The target is a DUF4158 domain-containing protein from Bacillus cereus.

Target sequence: MLNPQELALVTSKHKTTRVGFAVLLKYFQIEYCFPSGKSEVPKNMLHFIAKQLQLPLELYSSYQFGSRTTHRHKQEILQLFGFKEEQDEDREYIQTWLYN

Starting minibinder: EERYVIIMDLSSKEDMNKVRDVIFEVAKNLKPKRSANRVTYYDENGEELMLVIAMLLRGNGYRVVIRTPYRYAEELVKKLRELGIVIDRVEPAQ

The two are predicted to dock like this:
């Protein structure tokens, strides 16, 4: 469920990207990462968000997870929660830490 | 089975190494799947038992998030506290 501050932020986005942005925001809050594909988003989460926003689910279909817009949205969400925008060196350290 | 989320905000690579050593010890018999900034550990039946995520915080810190069933969470918390690691949050997963 989106709270009033989250709704204000989502509503500030273009109507066509609001459902996609809200899905990324809520998924990140629950899963502590972003989904790697649209199929990883629970159907009940998607339906609830679209209903709360009073927008058709078809808008989510056009939201491309690999797009420049989606990348910008992910960076905005990270910054909102106090995370650093990752540089190549930072990404390499984190992956080495996780994998080795 | 009920899952818990452990969150640690760490200020040094030394502490990061301690946390990683504990994770490896606890998950030594689990099968890892690595992707980007996360590792998911599976049991022999393919069920997800432990999710480990690491992220960079502003101000040169690190956040490690572990989502796992209670018995692994209990063991992790015990071992981490024995090493002097401050655990910022432990809460049921949503």
């Amino acid at each position: 469920m989106l709270n009033p501050q989250e709704l204000a932020l989502v509503t500030s986005k273009h109507k066509t990207t609001r459902v996609g942005f809200a899905v990324l925001l809520k998924y990140f809050q629950i899963e502590y990462c972003f989904p790697s594909g649209k199929s990883e988003v629970p159907k009940n989460m998607l339906h609830f968000i679209a209903k709360q926003l009073q927008l058709p689910l078809e808008l989510y279909s056009s939201y491309q997870f690999g797009s420049r817009t989606t990348h910008r949205h992910k960076q905005e969400i990270l910054q909102l929660f106090g995370f650093k925008e990752e540089q190549d060196e930072d990404r390499e350290y984190i992956q080495t830490w996780l994998y080795n | 089975e009920e899952r818990y989320v452990i969150i640690m905000d760490l200020s040094s690579k030394e502490d990061m190494n301690k946390v990683r050593d504990v994770i490896f010890e606890v998950a030594k018999n689990l099968k890892p799947k690595r992707s980007a900034n996360r590792v998911t550990y599976y049991d022999e039946n393919g069920e997800e038992l432990m999710l480990v995520i690491a992220m960079l915080l502003r101000g040169n810190g690190y956040r490690v998030v572990i989502r796992t069933p209670y018995r692994y969470a209990e063991e992790l918390v015990k071992k981490l506290r024995e090493l002097g690691i401050v655990i910022d949050r432990v809460e049921p997963a949503q």

All structures here are predicted, and every verdict on binding is computed from their interfaces rather than measured.

What happens when the binder takes R to E at position 20 together with Q to F at position 94? R20, in the first helix, rests against the target's W97, while Q94, in a loop, grazes the target's I30. The pair ranks worse, so the starting design remains the incumbent. The variant cannot be placed reliably on the target, and neither substitution can be singled out as the cause.

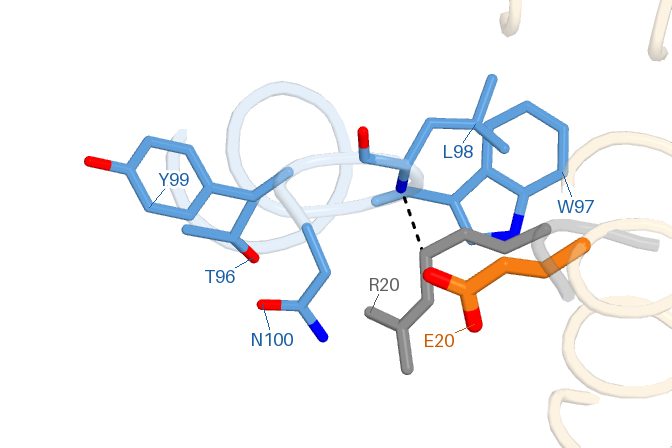
R to E at position 20, with the old side chain in gray, the new one in orange and target residues T96 through N100 in blue. The close-ups each come from a single predicted structure, whose polar contacts are dashed; the text follows the consensus of the predictions, so the two can differ.

How does V to I at position 39 fare? This valine, on the binder's third strand, touches the target's L98 and Y99. The substitution is predicted to be harmful. No dependable model of the complex emerges, so crowding by the extra methyl group is only a guess.

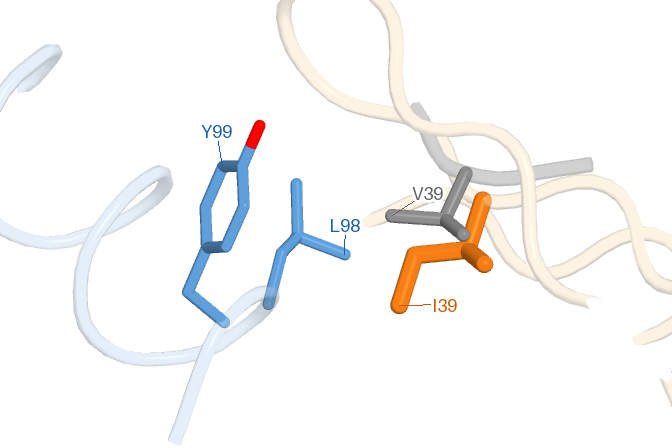
V to I at position 39, beside the target's L98 and Y99.

Does F to L at position 24 make a difference? The phenylalanine extends from the binder's first helix to the target's N100. The ranking hardly moves, and the incumbent stays. Leucine only brushes N100, which suggests that the ring's fuller contact is dispensable.

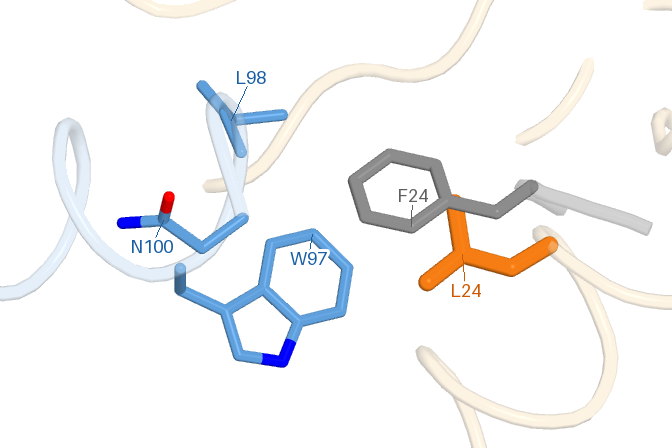
F to L at position 24, with the target's W97, L98 and N100.

What about V to L at position 64, where the binder's fifth strand meets the target's W97? It is predicted to be harmless but brings no gain, so valine stays. Leucine still touches W97 while the binder's V19 loses contact with it, so one contact may simply be growing at another's expense.

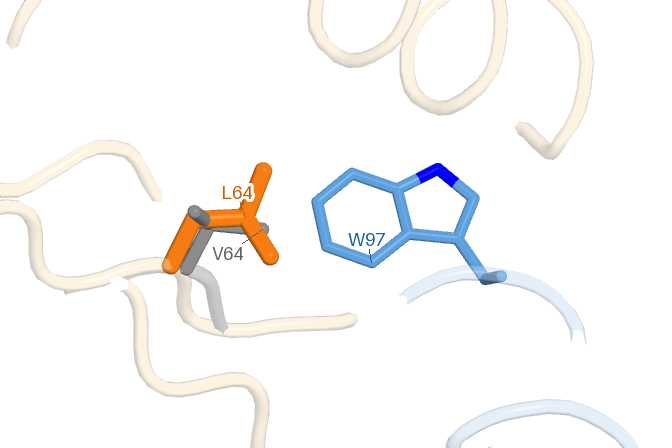
V to L at position 64, next to the target's W97.

What comes of pairing V to A at position 52 with R to N at position 58? V52, on the binder's fourth strand, touches the target's W97, and R58, in the following loop, makes a backbone-to-backbone hydrogen bond with the target's G82. The pair ranks about level with the incumbent and is not kept. A52 just skims the target's L98, and several contacts with the target's Y99 disappear. N58 preserves the backbone bond and lies against the target's G82 and K84, while the binder's first helix gains contacts. Gains and losses may cancel.

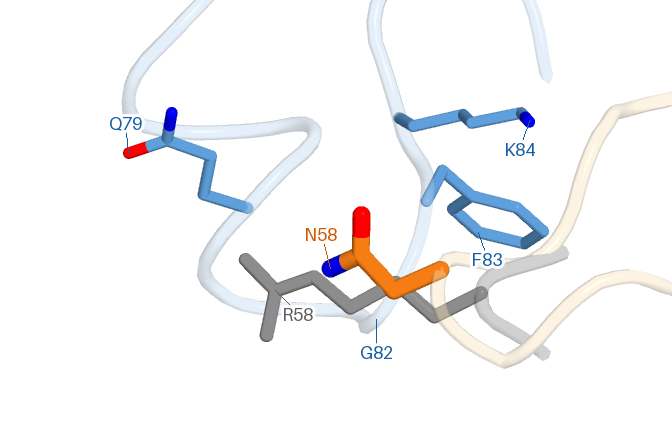
R to N at position 58, near the target's G82, F83 and K84.

How does the calculation treat R to K at position 34? The arginine, on the binder's second strand, lies against the target's Y99 and hydrogen bonds to its backbone. The modelled interaction is essentially unchanged, and arginine stays. Lysine reproduces those contacts, plausibly because it too is a long side chain ending in a hydrogen bond donor.

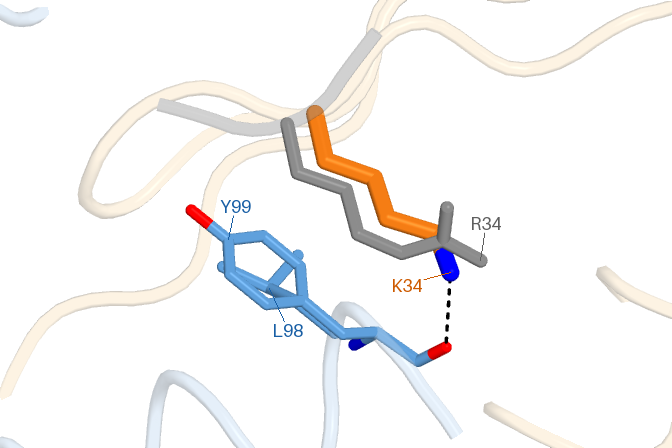
R to K at position 34, alongside the target's L98 and Y99.

What follows from I to V at position 53 plus R to A at position 58? I53, on the fourth strand, leans on the target's Y32, and R58 has its backbone bond to the target's G82. This variant ranks better and becomes the incumbent. V53 touches Y32 only lightly, A58 keeps the backbone bond, and the binder's N60 gains a hydrogen bond to the target's K84. Smaller side chains may let the strand settle more comfortably, though the credit cannot be divided between them.

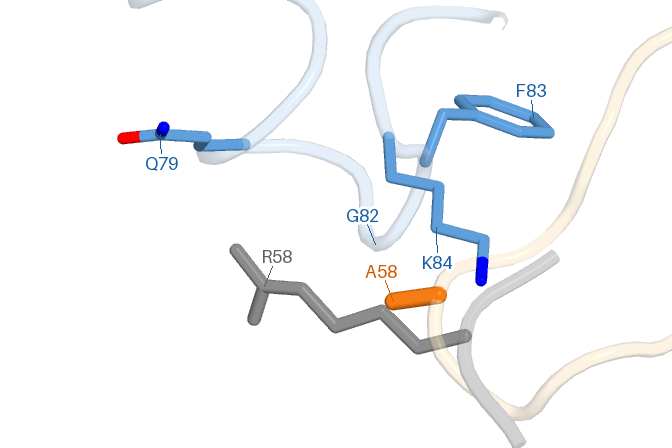
R to A at position 58, with the target's Q79, G82, F83 and K84.

What does A to L at position 54 do? The alanine, also on the fourth strand, faces I94, W97 and L98 on a target helix. The modelled interaction gets much stronger, and leucine is carried forward. It keeps those neighbors and reaches the target's Y93, which the binder's M16 now touches too. The likely explanation is that leucine fills hydrophobic space that alanine's lone methyl group leaves empty.

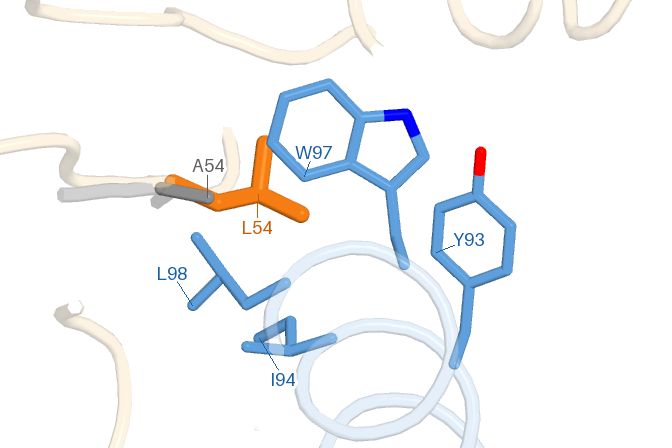
A to L at position 54, among the target's Y93, I94, W97 and L98.

And L to P at position 54, replacing the leucine that touches the target's Y93, I94, W97 and L98? This ranks far worse, so leucine stays. The prediction offers no trustworthy bound arrangement. Proline lacks a backbone NH and fits poorly within strands, so it probably distorts this one as well as giving up leucine's bulk.

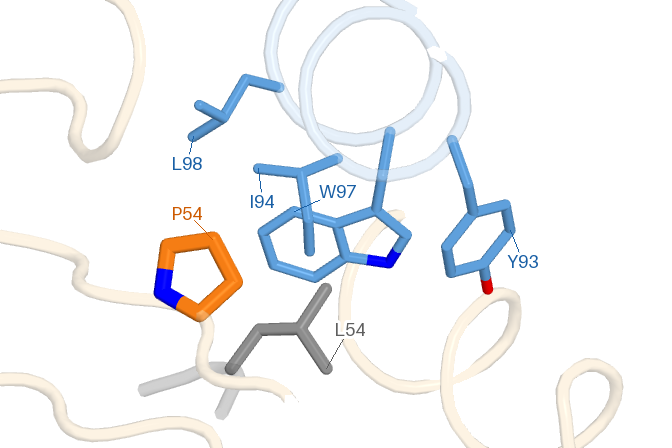
L to P at position 54, with the target's Y93, I94, W97 and L98.

What is the effect of L to Y at position 51? This leucine, on the binder's fourth strand, has no consistent contact with the target. The substitution is strongly favored by the calculation and joins the incumbent. Tyrosine lies against the target's E31 and hydrogen bonds to both its side chain and its backbone. Elsewhere, the binder's S35 gains a hydrogen bond to the target's S36, and the binder's R38 loses a salt bridge to E31. A long ring tipped with a hydroxyl seems able to reach polar partners that leucine cannot use.

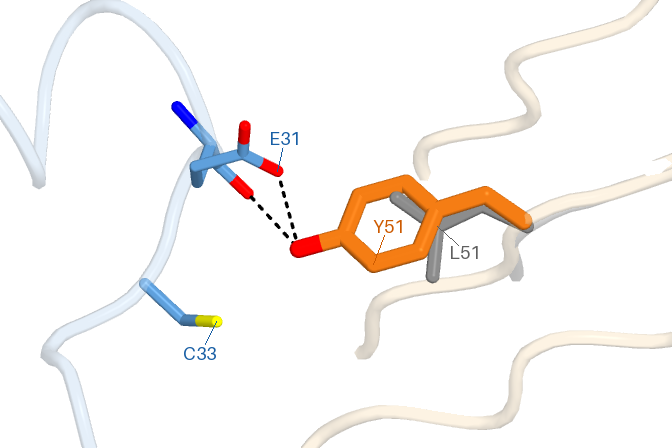
L to Y at position 51, near the target's E31 and C33.

How do L to Y at position 56 and R to Y at position 67 fare together? L56 pairs its backbone with the target's K84 and also touches the target's E86, D90 and I94. R67, on the fifth strand, forms a salt bridge with the target's E31. The modelled interaction gets much weaker, and the incumbent stands. Y56 keeps its neighbors and adds a hydrogen bond to E86, while Y67 trades the salt bridge for contact with the target's Y32 and a hydrogen bond to the target's I30 backbone. The lost charge pair or the added bulk could be responsible, but this trial cannot separate them.

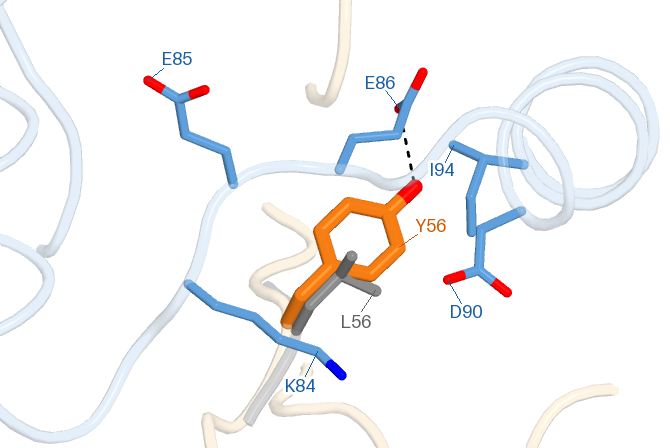
L to Y at position 56, with the target's K84, E86, D90 and I94.

Does Y to T at position 51 change the picture? The tyrosine touches and hydrogen bonds to the target's E31. Threonine is strongly disfavored by the calculation and is dropped. It makes no lasting contact with the target, presumably because its hydroxyl sits too close to the binder's backbone to span the gap.

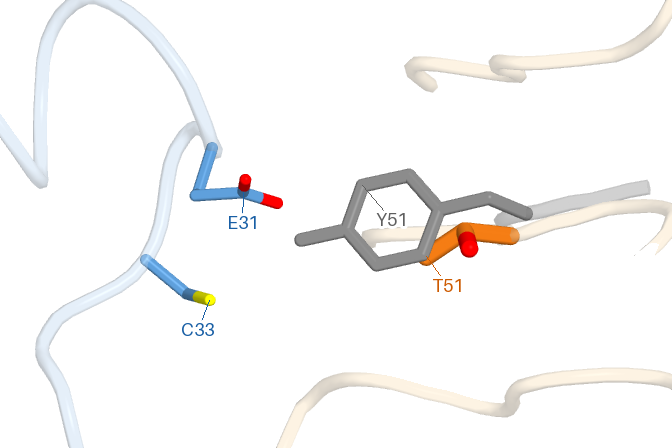
Y to T at position 51, with the target's E31 and C33.

What about L to Q at position 56, where leucine lies among the target's K84, E86, D90 and I94? The variant ranks worse, and leucine remains. Glutamine keeps the backbone bond with K84 and adds a hydrogen bond to D90, but no longer rests against E86 or I94. The new polar bond apparently does not repay the lost packing.

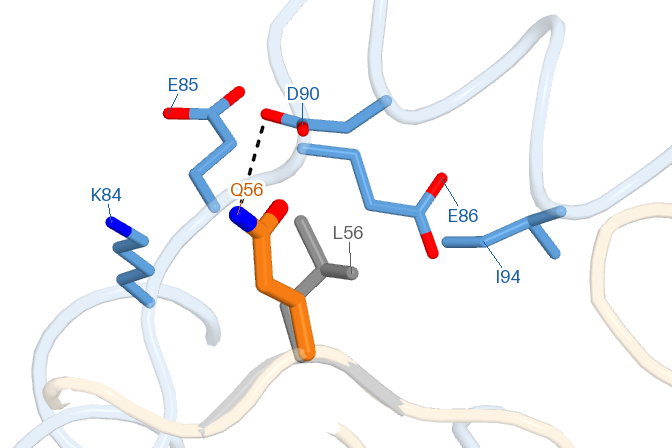
L to Q at position 56, beside the target's K84, E86, D90 and I94.

Where does L to I at position 54, combined with L to M at position 57, land? In the incumbent, L54 touches the target's I94, W97 and L98, and L57 touches the target's F83. The combination is predicted to be harmful and is set aside. Both new residues keep those partners, although the binder's L56 loses touch with I94. A subtle change in fit along the strand, from either substitution, may be the cause.

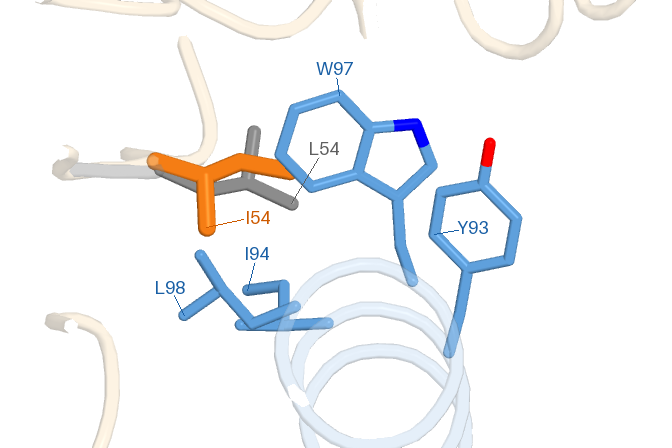
L to I at position 54, among the target's Y93, I94, W97 and L98.

How does F to V at position 24 compare? The phenylalanine still sits against the target's N100. The modelled interaction gets weaker, so the incumbent holds. Valine scarcely reaches N100, and the hydrogen bond from the binder's S35 to the target's S36 disappears. Leucine loosened the N100 contact without penalty in the starting design, so that contact alone does not explain the result.

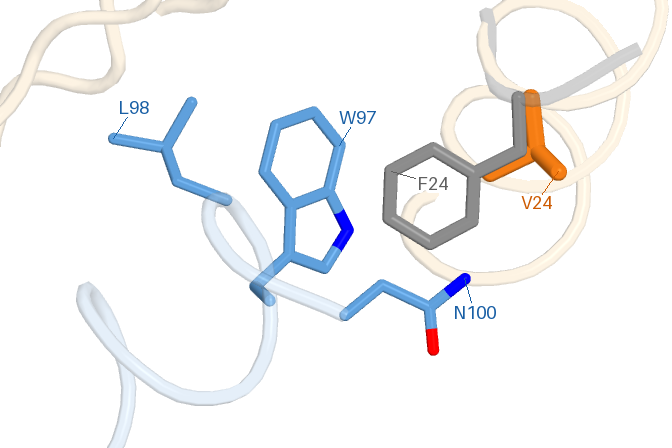
F to V at position 24, near the target's W97, L98 and N100.

What happens with V to N at position 53 and A to R at position 58? V53 now touches the target's Y32 and C33, and A58 holds the backbone bond to the target's G82. The calculation disfavors the pair, and neither is kept. N53 retains Y32 and hydrogen bonds to the target's E31 backbone, but loses C33. R58 keeps the G82 bond and adds another to the target's Q79 backbone. Burying a polar asparagine may be costly, though the returning arginine could also contribute.

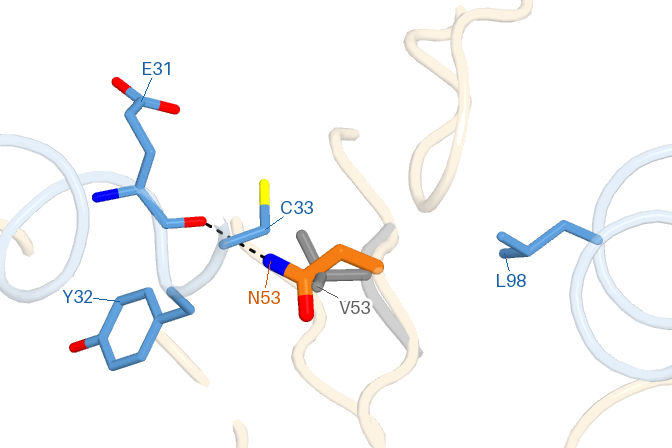
V to N at position 53, with the target's E31, Y32 and C33.

What results from R to F at position 34 alongside Y to T at position 51? R34 hydrogen bonds to the target's Y99 backbone, and Y51 to the target's E31. The variant ranks far worse, leaving the incumbent in place. F34 touches Y99 without the hydrogen bond, and T51 has no stable partner. Threonine alone already carries a large penalty, so phenylalanine's share is unclear.

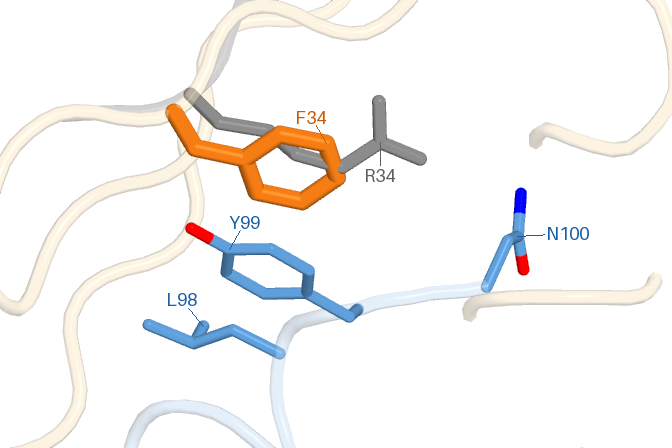
R to F at position 34, beside the target's L98, Y99 and N100.

And what of V in that spot, that is, R to V at position 34? Arginine both touches the target's Y99 and bonds to its backbone. The substitution is predicted to be harmful, and arginine stays. Valine contacts the target's L98 and Y99 but cannot make the hydrogen bond, and the binder's A36 and V39 also lose their hold on Y99. Since lysine is tolerated, a long donor probably suits this position. The bond may not be the whole story, however, as it vanished without a net penalty when positions 52 and 58 changed together.

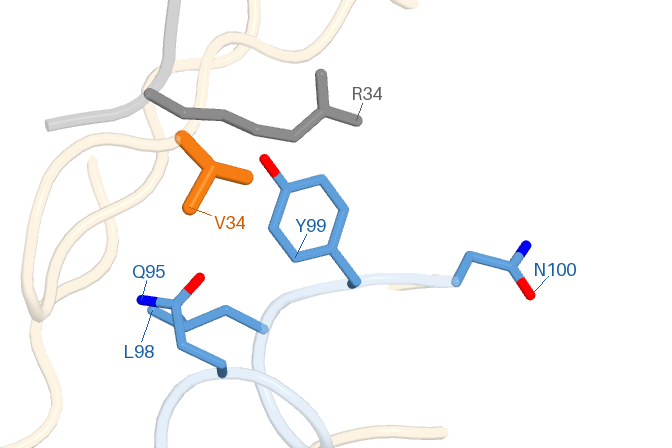
R to V at position 34, with the target's Q95, L98, Y99 and N100.

The top design in this series carries L to Y at position 51, I to V at position 53, A to L at position 54 and R to A at position 58. It ranks far better than the start, and its interface is predicted with confidence.

Final sequence: EERYVIIMDLSSKEDMNKVRDVIFEVAKNLKPKRSANRVTYYDENGEELMYVVLMLLAGNGYRVVIRTPYRYAEELVKKLRELGIVIDRVEPAQ

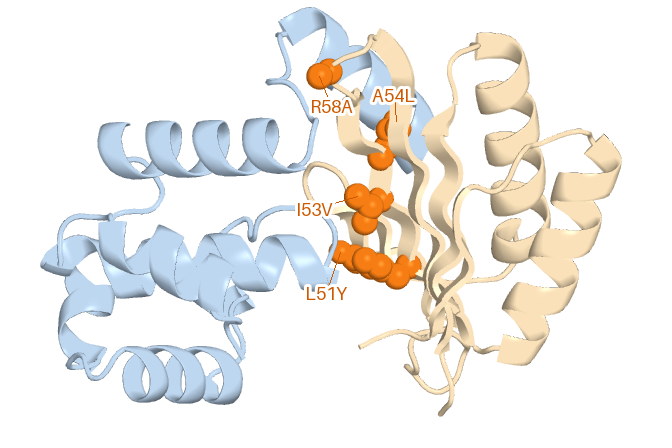
The whole final complex, with the target in pale blue, the binder in pale orange and the side chains that differ from the start as orange spheres.

Against this target, the predictions favor an interface centered on the binder's fourth strand. The clearest preferences are leucine at position 54, filling the hydrophobic patch formed by the target's I94, W97 and L98, and tyrosine at position 51, long enough to hydrogen bond with the target's E31. Leucine is preferred to glutamine at position 56, and the backbones at positions 56 and 58 pair with the target's K84 and G82. Valine at 53 and alanine at 58 are favored as a pair.

Around that strand, the predictions favor a long donor, arginine or lysine, at position 34 by the target's Y99. They also prefer valine to isoleucine at 39 and phenylalanine to valine at 24. Keeping arginine at 67 opposite the target's E31 looks prudent, though it is never tested alone.

The substitutions to avoid, by these calculations, are proline at 54, a short side chain at 51 and valine at 34. Trading hydrophobic contact along the central strand for polar contact also calls for caution, since several variants gain hydrogen bonds there and still rank worse.